The target is an RNA-binding protein from Gammaproteobacteria, possibly a single domain of it.

Target sequence: MLDKKQKRHLKARAHPLRPVVLTGQLGLTEAVLAEIDRALTAHELIKVRINAEDRQARREMAQQICDRLDAELVQILGHVATLYRENPEE

Starting minibinder sequence: SPLPRRYNFKLKRGDGGEPVELFQLRRSKKTGRYILYRAPPDRPEEKVKVAELSEEEARRIVELRRRVRWEDDEEARRELRALVERYEAEQ

Modelled complex:
């Protein structure tokens, strides 16, 4: 539900960030999801490195993460997905 | 783009910043409509249904909440309070 202006702002803010979570050879495990959830709670805007077979598989995994964690996908650049979920606080 | 399946936000209901209440907007998989829940901020499990909303109504809530969050938009905050109060009254 992010509009174009909001996505542009988040992309700029995300540019200098390093990935805080990497998916491993086991893919999208419950442990990885919990780690991503904690990172979203702590930071709201994060990068995750996606280890998947190809571009389509990476996009599908990124969408799975967002669906599971109620997050929004800002962009995917190469193997890195930028995710956003604002906390309930003002 | 689609709304998140769940969207949580806190809302200060009085001018003094209290009470603060927790709201959850959740999409029904079966109907595509959204259910608005309210809970104490420290007891989210005590949530109660406030309203069932159309997608358009749910989008408006999220738009207002983001204007509050991103722009500190006081007019949007007042509008969001009024809108939630209206939905509460319609139940």
């Amino acid at each position: 539900m992010l509009d174009k202006k909001q996505k542009r702002h988040l992309k700029a803010r995300a540019h200098p960030l390093r990935p805080v979570v990497l998916t491993g050879q086991l893919g999208l495990t419950e442990a990885v999801l919990a780690e991503i959830d904690r990172a979203l709670t702590a930071h709201e805007l994060i990068k995750v490195r996606i280890n998947a077979e190809d571009r389509q598989a990476r996009r599908e995994m990124a969408q799975q993460i967002c669906d599971r964690l109620d997050a929004e996908l800002v962009q995917i650049l190469g193997h890195v997905a930028t995710l956003y979920r604002e906390n309930p606080e003002e | 783009s689609p709304l998140p399946r769940r969207y949580n936000f806190k809302l200060k209901r009085g001018d003094g910043g209290e009470p603060v209440e927790l709201f959850q907007l959740r999409r029904s998989k079966k109907t595509g409509r959204y259910i608005l829940y309210r809970a104490p901020p420290d007891r989210p499990e005590e949530k109660v249904k406030v309203a069932e909303l159309s997608e358009e109504e749910a989008r408006r809530i999220v738009e207002l909440r983001r204007r509050v969050r991103w722009e500190d938009d006081e007019e949007a905050r007042r509008e969001l309070r009024a809108l939630v109060e209206r939905y509460e009254a319609e139940q």

Every structure and binding outcome described here is a computed prediction, not a measurement.

The starting design serves as the template, and the first variant swaps its valine 68 to aspartate and tryptophan 70 to asparagine, both in the first helix. Val68 has no consistent target contact, while Trp70 lies against the target's Gln6, His9, Leu10 and Tyr84 and hydrogen-bonds to Tyr84 and Glu86. Computed binding goes down sharply, leaving no reliable model of the complex. A small polar residue probably covers this partly hydrophobic patch poorly, though the new aspartate may contribute.

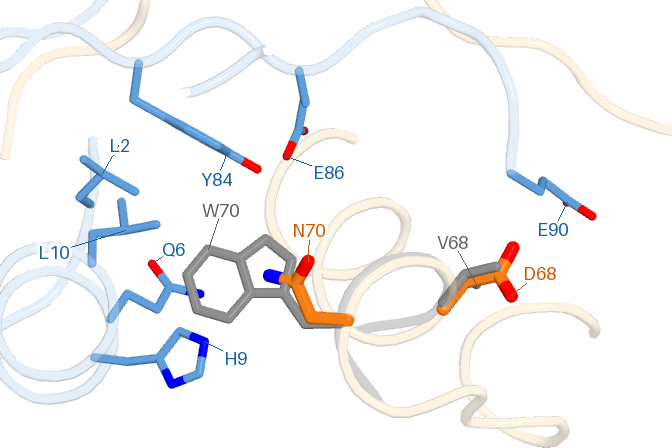
Tryptophan 70 to asparagine and valine 68 to aspartate, overlaid on the template's pose, with old side chains gray, new ones orange and target residues, including Leu10 and Tyr84, blue. Each close-up shows one of several predicted models, with close polar atoms joined by dashes; the description keeps to bonds found in a majority of the models.

In the binder's first strand, phenylalanine 9, which grazes the target's Pro88, is swapped to valine. Computed binding goes down a long way, and the binder's placement becomes uncertain. So slight a contact hardly explains this; the ring may support the binder's own fold.

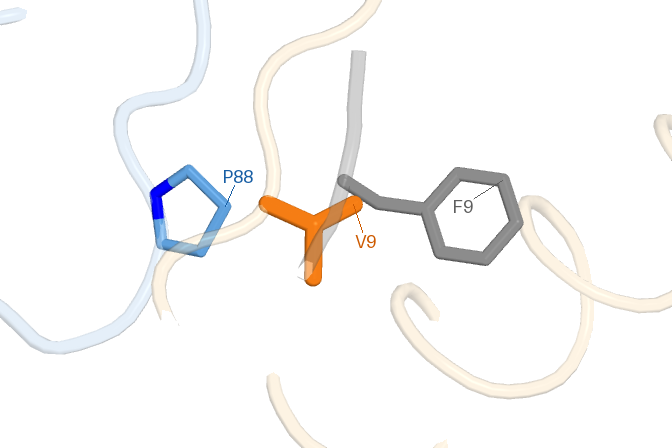
Phenylalanine 9 to valine, beside the target's Pro88.

Next come lysine 12 to alanine and arginine 65 to leucine. Lys12, in the first strand, just reaches the target's Glu90, while Arg65, in the first helix, hydrogen-bonds to the backbone of Pro88 and Glu89 in the target's tail. Computed binding goes down steeply, with no dependable pose. Leucine's side chain cannot donate those bonds, a plausible cause, although neither swap is tested alone.

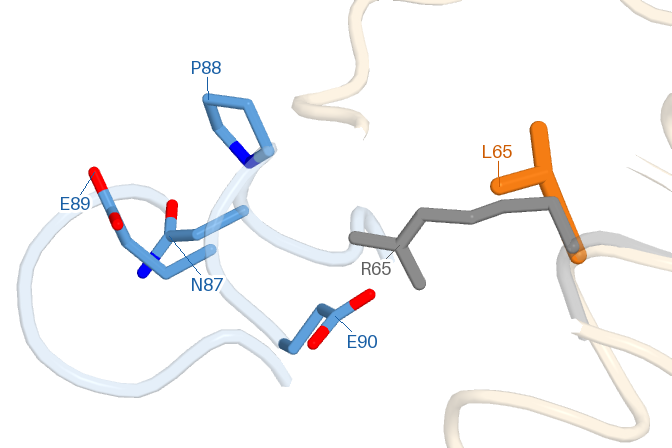
Arginine 65 to leucine, overlaid on the template's pose near target residues Asn87 to Glu90.

Arginine 77 to lysine alters a second-helix residue that brushes the target's Glu90. Computed binding goes down heavily, and the complex is poorly defined. Since the charge is preserved, arginine's reach or forked tip may matter, but the contacts do not show how.

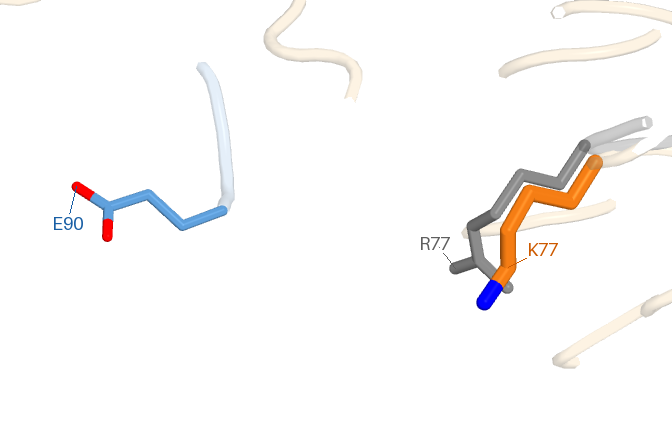
Arginine 77 to lysine, with the target's Glu90.

Another variant combines arginine 77 to lysine with arginine 6 to histidine. Arg6, in the first strand, rests against the target's Asp70 and forms a salt bridge with it. Again computed binding goes far down, without a trustworthy pose. Histidine would probably give up the bridge, but the lysine swap alone already produces a large drop.

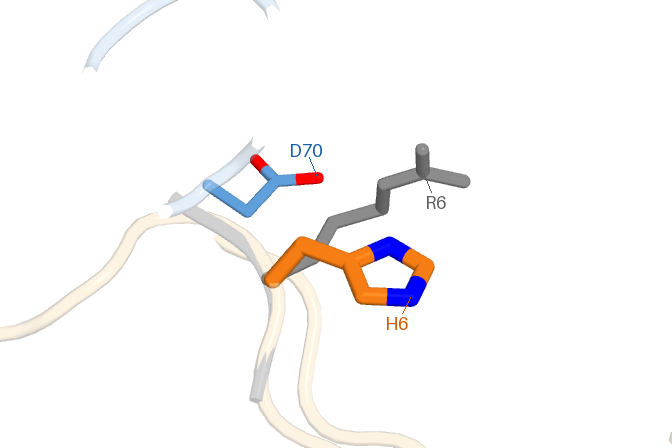
Arginine 6 to histidine, overlaid on the template's pose beside the target's Asp70.

Serine 28 to aspartate, in the second strand, comes with aspartate 42 to glutamate, in a loop. Neither original residue holds a contact with the target. Computed binding goes down, and the new side chains also stay clear of the interface. Elsewhere, the binder's Ser1 settles against target Met1 and its Arg69 bonds to the backbone of target Asn87, while its Lys10 loses packing against target Glu89. These shifts offer no clear explanation.

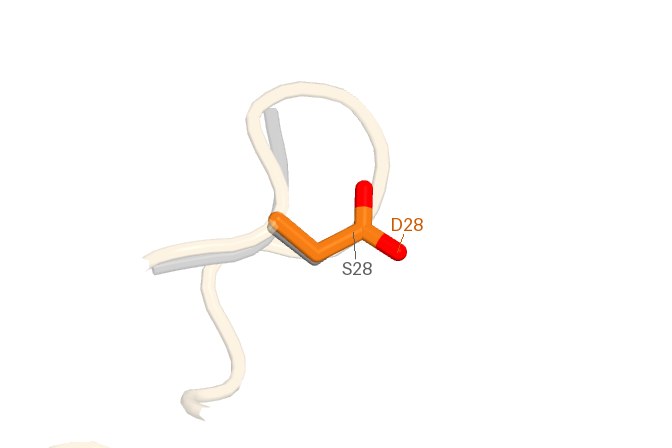
Serine 28 to aspartate, with no target residue near enough to draw.

Within the first helix, glutamate 63 to alanine is paired with arginine 65 to lysine. Glu63 skims the target's Met1, and Arg65 holds the backbone of the target's tail. Computed binding goes down markedly, and no convincing arrangement emerges. Lysine may be unable to span backbone carbonyls as arginine does, though the alanine could also be responsible.

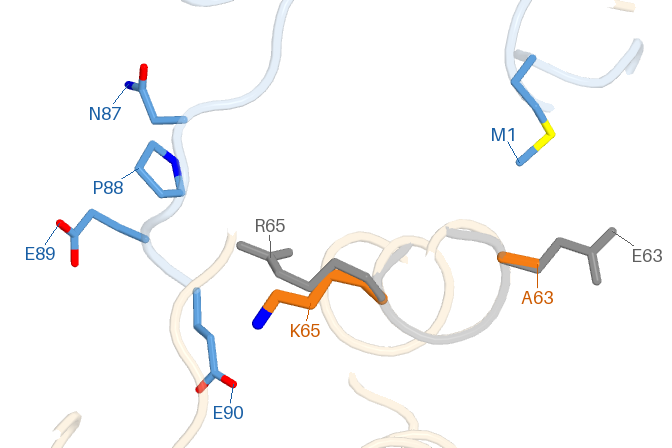
Arginine 65 to lysine and glutamate 63 to alanine, overlaid on the template's pose with target Met1 and Asn87 to Glu90.

The next variant takes arginine 5 to glutamate and leucine 22 to phenylalanine. Arg5, in the opening loop, forms a salt bridge with the target's Asp70, and Leu22, in the second strand, lightly touches the target's Pro88. Computed binding goes down by a wide margin, leaving the pose unresolved. Repulsion between the new glutamate and target Asp70 is plausible, but cannot be separated from the second swap.

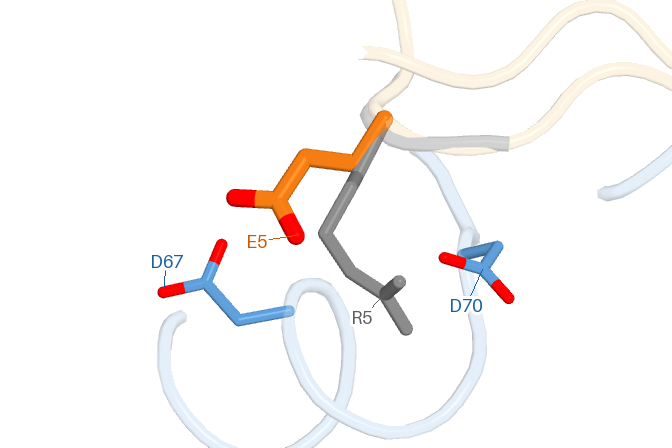
Arginine 5 to glutamate, overlaid on the template's pose near the target's Asp67 and Asp70.

Leucine 22 to tyrosine changes only that light contact with the target's Pro88. Computed binding goes down sharply, and the binder cannot be placed with confidence. The contact says little about why; perhaps a ring is too bulky here.

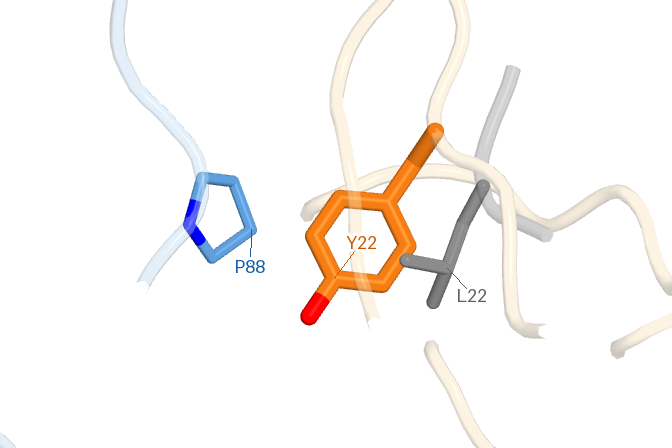
Leucine 22 to tyrosine, next to the target's Pro88.

Lysine 10 to methionine falls in the first strand. Lys10 lies along the target's Pro88 and Glu89, making a backbone-to-backbone hydrogen bond with the former and a salt bridge with the latter. Computed binding goes down greatly, with no reliable complex to inspect. Methionine has a similar length and the same backbone, so the lost charge is the likely cause.

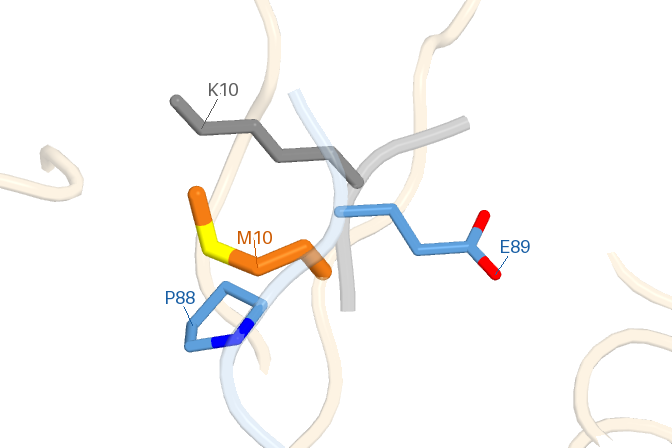
Lysine 10 to methionine, with the target's Pro88 and Glu89.

Arginine 65 to alanine and arginine 69 to tyrosine sit a helical turn apart. Both arginines hydrogen-bond to the backbone of the target's tail, and Arg69 also pairs with the target's Glu44. Computed binding goes far down, and the docking is uncertain. Removing two charged donors together probably releases the tail.

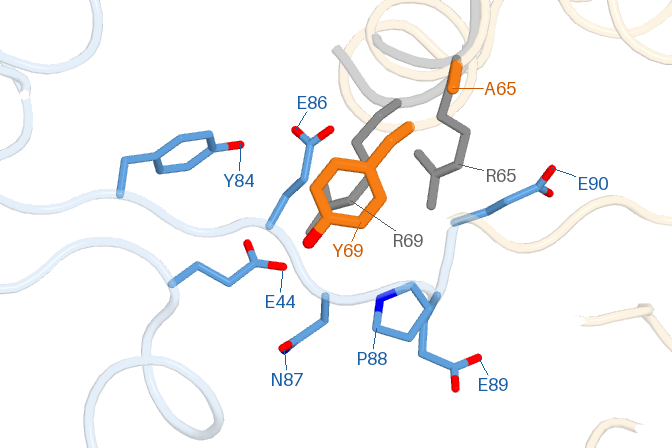
Arginine 69 to tyrosine and arginine 65 to alanine, overlaid on the template's pose with target residues including Glu44, Pro88 and Glu89.

Leucine 22 to threonine returns to the residue at the edge of the target's Pro88. Computed binding goes down steeply, without a settled pose. With both smaller and larger replacements faring badly, leucine's shape and hydrophobicity may suit the binder's own packing.

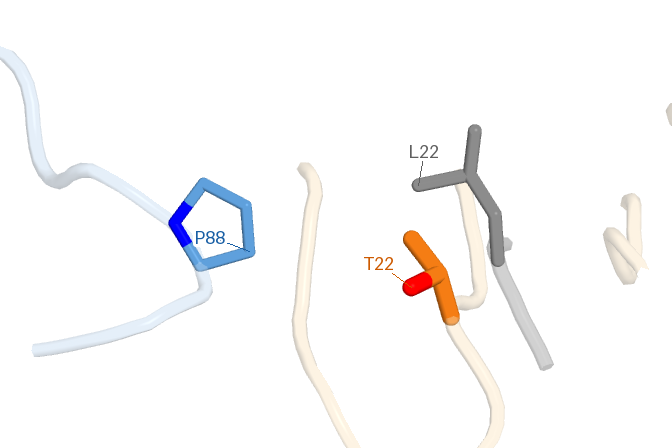
Leucine 22 to threonine, near the target's Pro88.

Tryptophan 70 to phenylalanine changes the ring that covers the target's Gln6, His9, Leu10 and Tyr84 and hydrogen-bonds to Tyr84 and Glu86. Computed binding goes up, and this variant becomes the template. Phe70 gives up both hydrogen bonds but keeps the packing and adds the target's Leu2. The binder's Asn8, Arg65 and Arg66 gain contacts with target Pro88, Asn87 and Leu2 respectively, while its Pro2 and Pro4 let go of target Met1 and Glu72. The patch seems to favor a well-fitting hydrophobic group over hydrogen bonding.

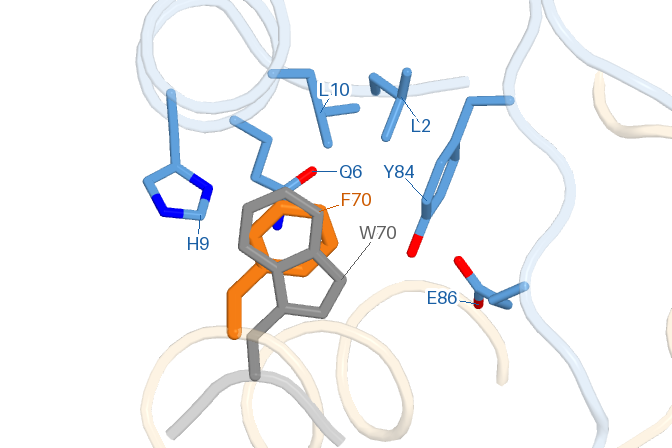
Tryptophan 70 to phenylalanine, among the target's Leu2, Gln6, His9, Leu10, Tyr84 and Glu86.

On this template, glutamate 63 to arginine accompanies phenylalanine 70 to leucine. Glu63 only skims the target's Met1, whereas Phe70 occupies the patch just described. Computed binding goes up, and both swaps pass into the template. Arg63 remains marginal at target Met1, and Leu70 keeps target Gln6, Leu10 and Tyr84 but loses Leu2 and His9. The binder's Arg5 gains a backbone hydrogen bond with target Asp70, its Arg66 leans on target Glu72, and its Glu71 approaches the like-charged target Asp3. A compact leucine may seat the helix better, or the added positive charge may suit this acidic surface; the pair leaves the credit undivided.

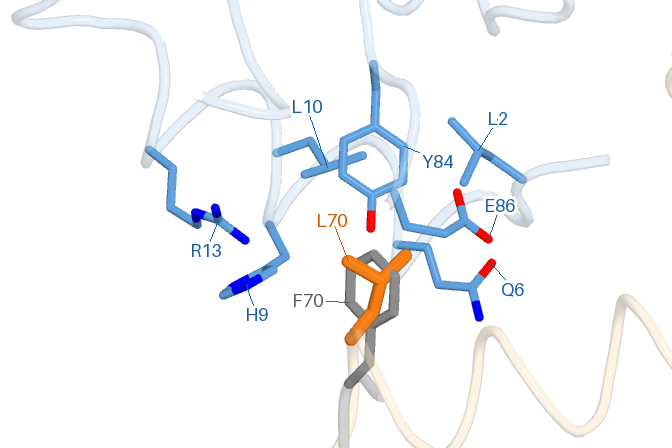
Phenylalanine 70 to leucine, with target residues including Gln6, Leu10 and Tyr84.

Phenylalanine 9 to histidine revisits the ring that grazes the target's Pro88. Against the updated template, computed binding goes down heavily, and the pose is unreliable. Taken with the valine result, this suggests a need for a large nonpolar side chain, perhaps to brace the strand.

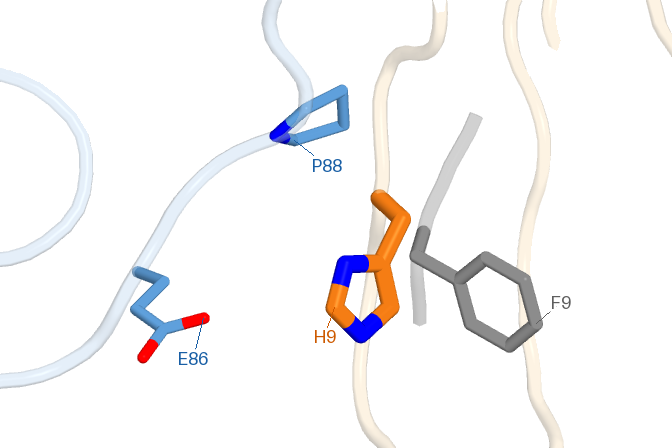
Phenylalanine 9 to histidine, near the target's Glu86 and Pro88.

Arginine 6 to serine replaces a residue that now holds the target's Asp70 through a salt bridge and a backbone hydrogen bond. Computed binding goes down. Ser6 scarcely reaches that aspartate, presumably because it is short and uncharged.

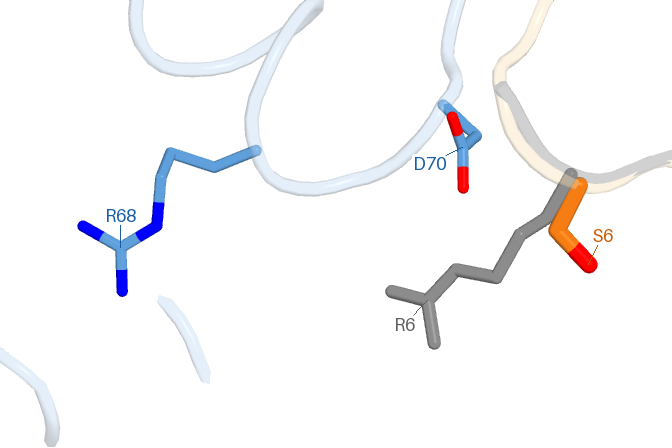
Arginine 6 to serine, with the target's Arg68 and Asp70.

The best design therefore carries glutamate 63 to arginine and tryptophan 70 to leucine, the latter by way of phenylalanine. Its computed binding is far above the start's, and its interface is confidently predicted.

Final sequence: SPLPRRYNFKLKRGDGGEPVELFQLRRSKKTGRYILYRAPPDRPEEKVKVAELSEEEARRIVRLRRRVRLEDDEEARRELRALVERYEAEQ

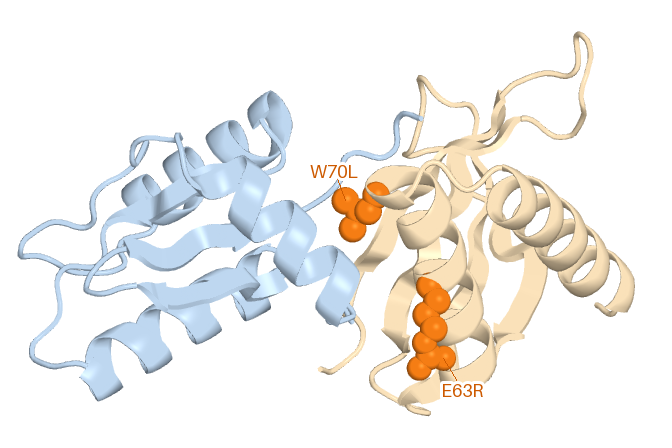
The final complex, with the target pale blue, the binder pale orange and the changed side chains, Arg63 and Leu70, as orange spheres.

For this target, the predictions favor a binder with a medium-sized hydrophobic side chain at position 70, against the target's Gln6, Leu10 and Tyr84, and long positive side chains facing the acidic surface. The binder's Arg6 pairs with target Asp70, Lys10 with target Glu89, Arg66 with target Glu72 and Glu86, Arg69 with target Glu44, and Arg77 with target Glu90. Its Arg65 and Arg69 hold the backbone of the target's tail, its Tyr7 hydrogen-bonds to target Glu86, and its Leu3, Arg59 and Val62 gather around target Met1.

The predictions also favor keeping the binder's Phe9 and Leu22, despite their slight contacts. They argue against neutralizing the basic residues or trading Arg77 for lysine and, less certainly because the swaps come in pairs, against an acid at position 5, replacing Arg65, or a small polar residue at position 70.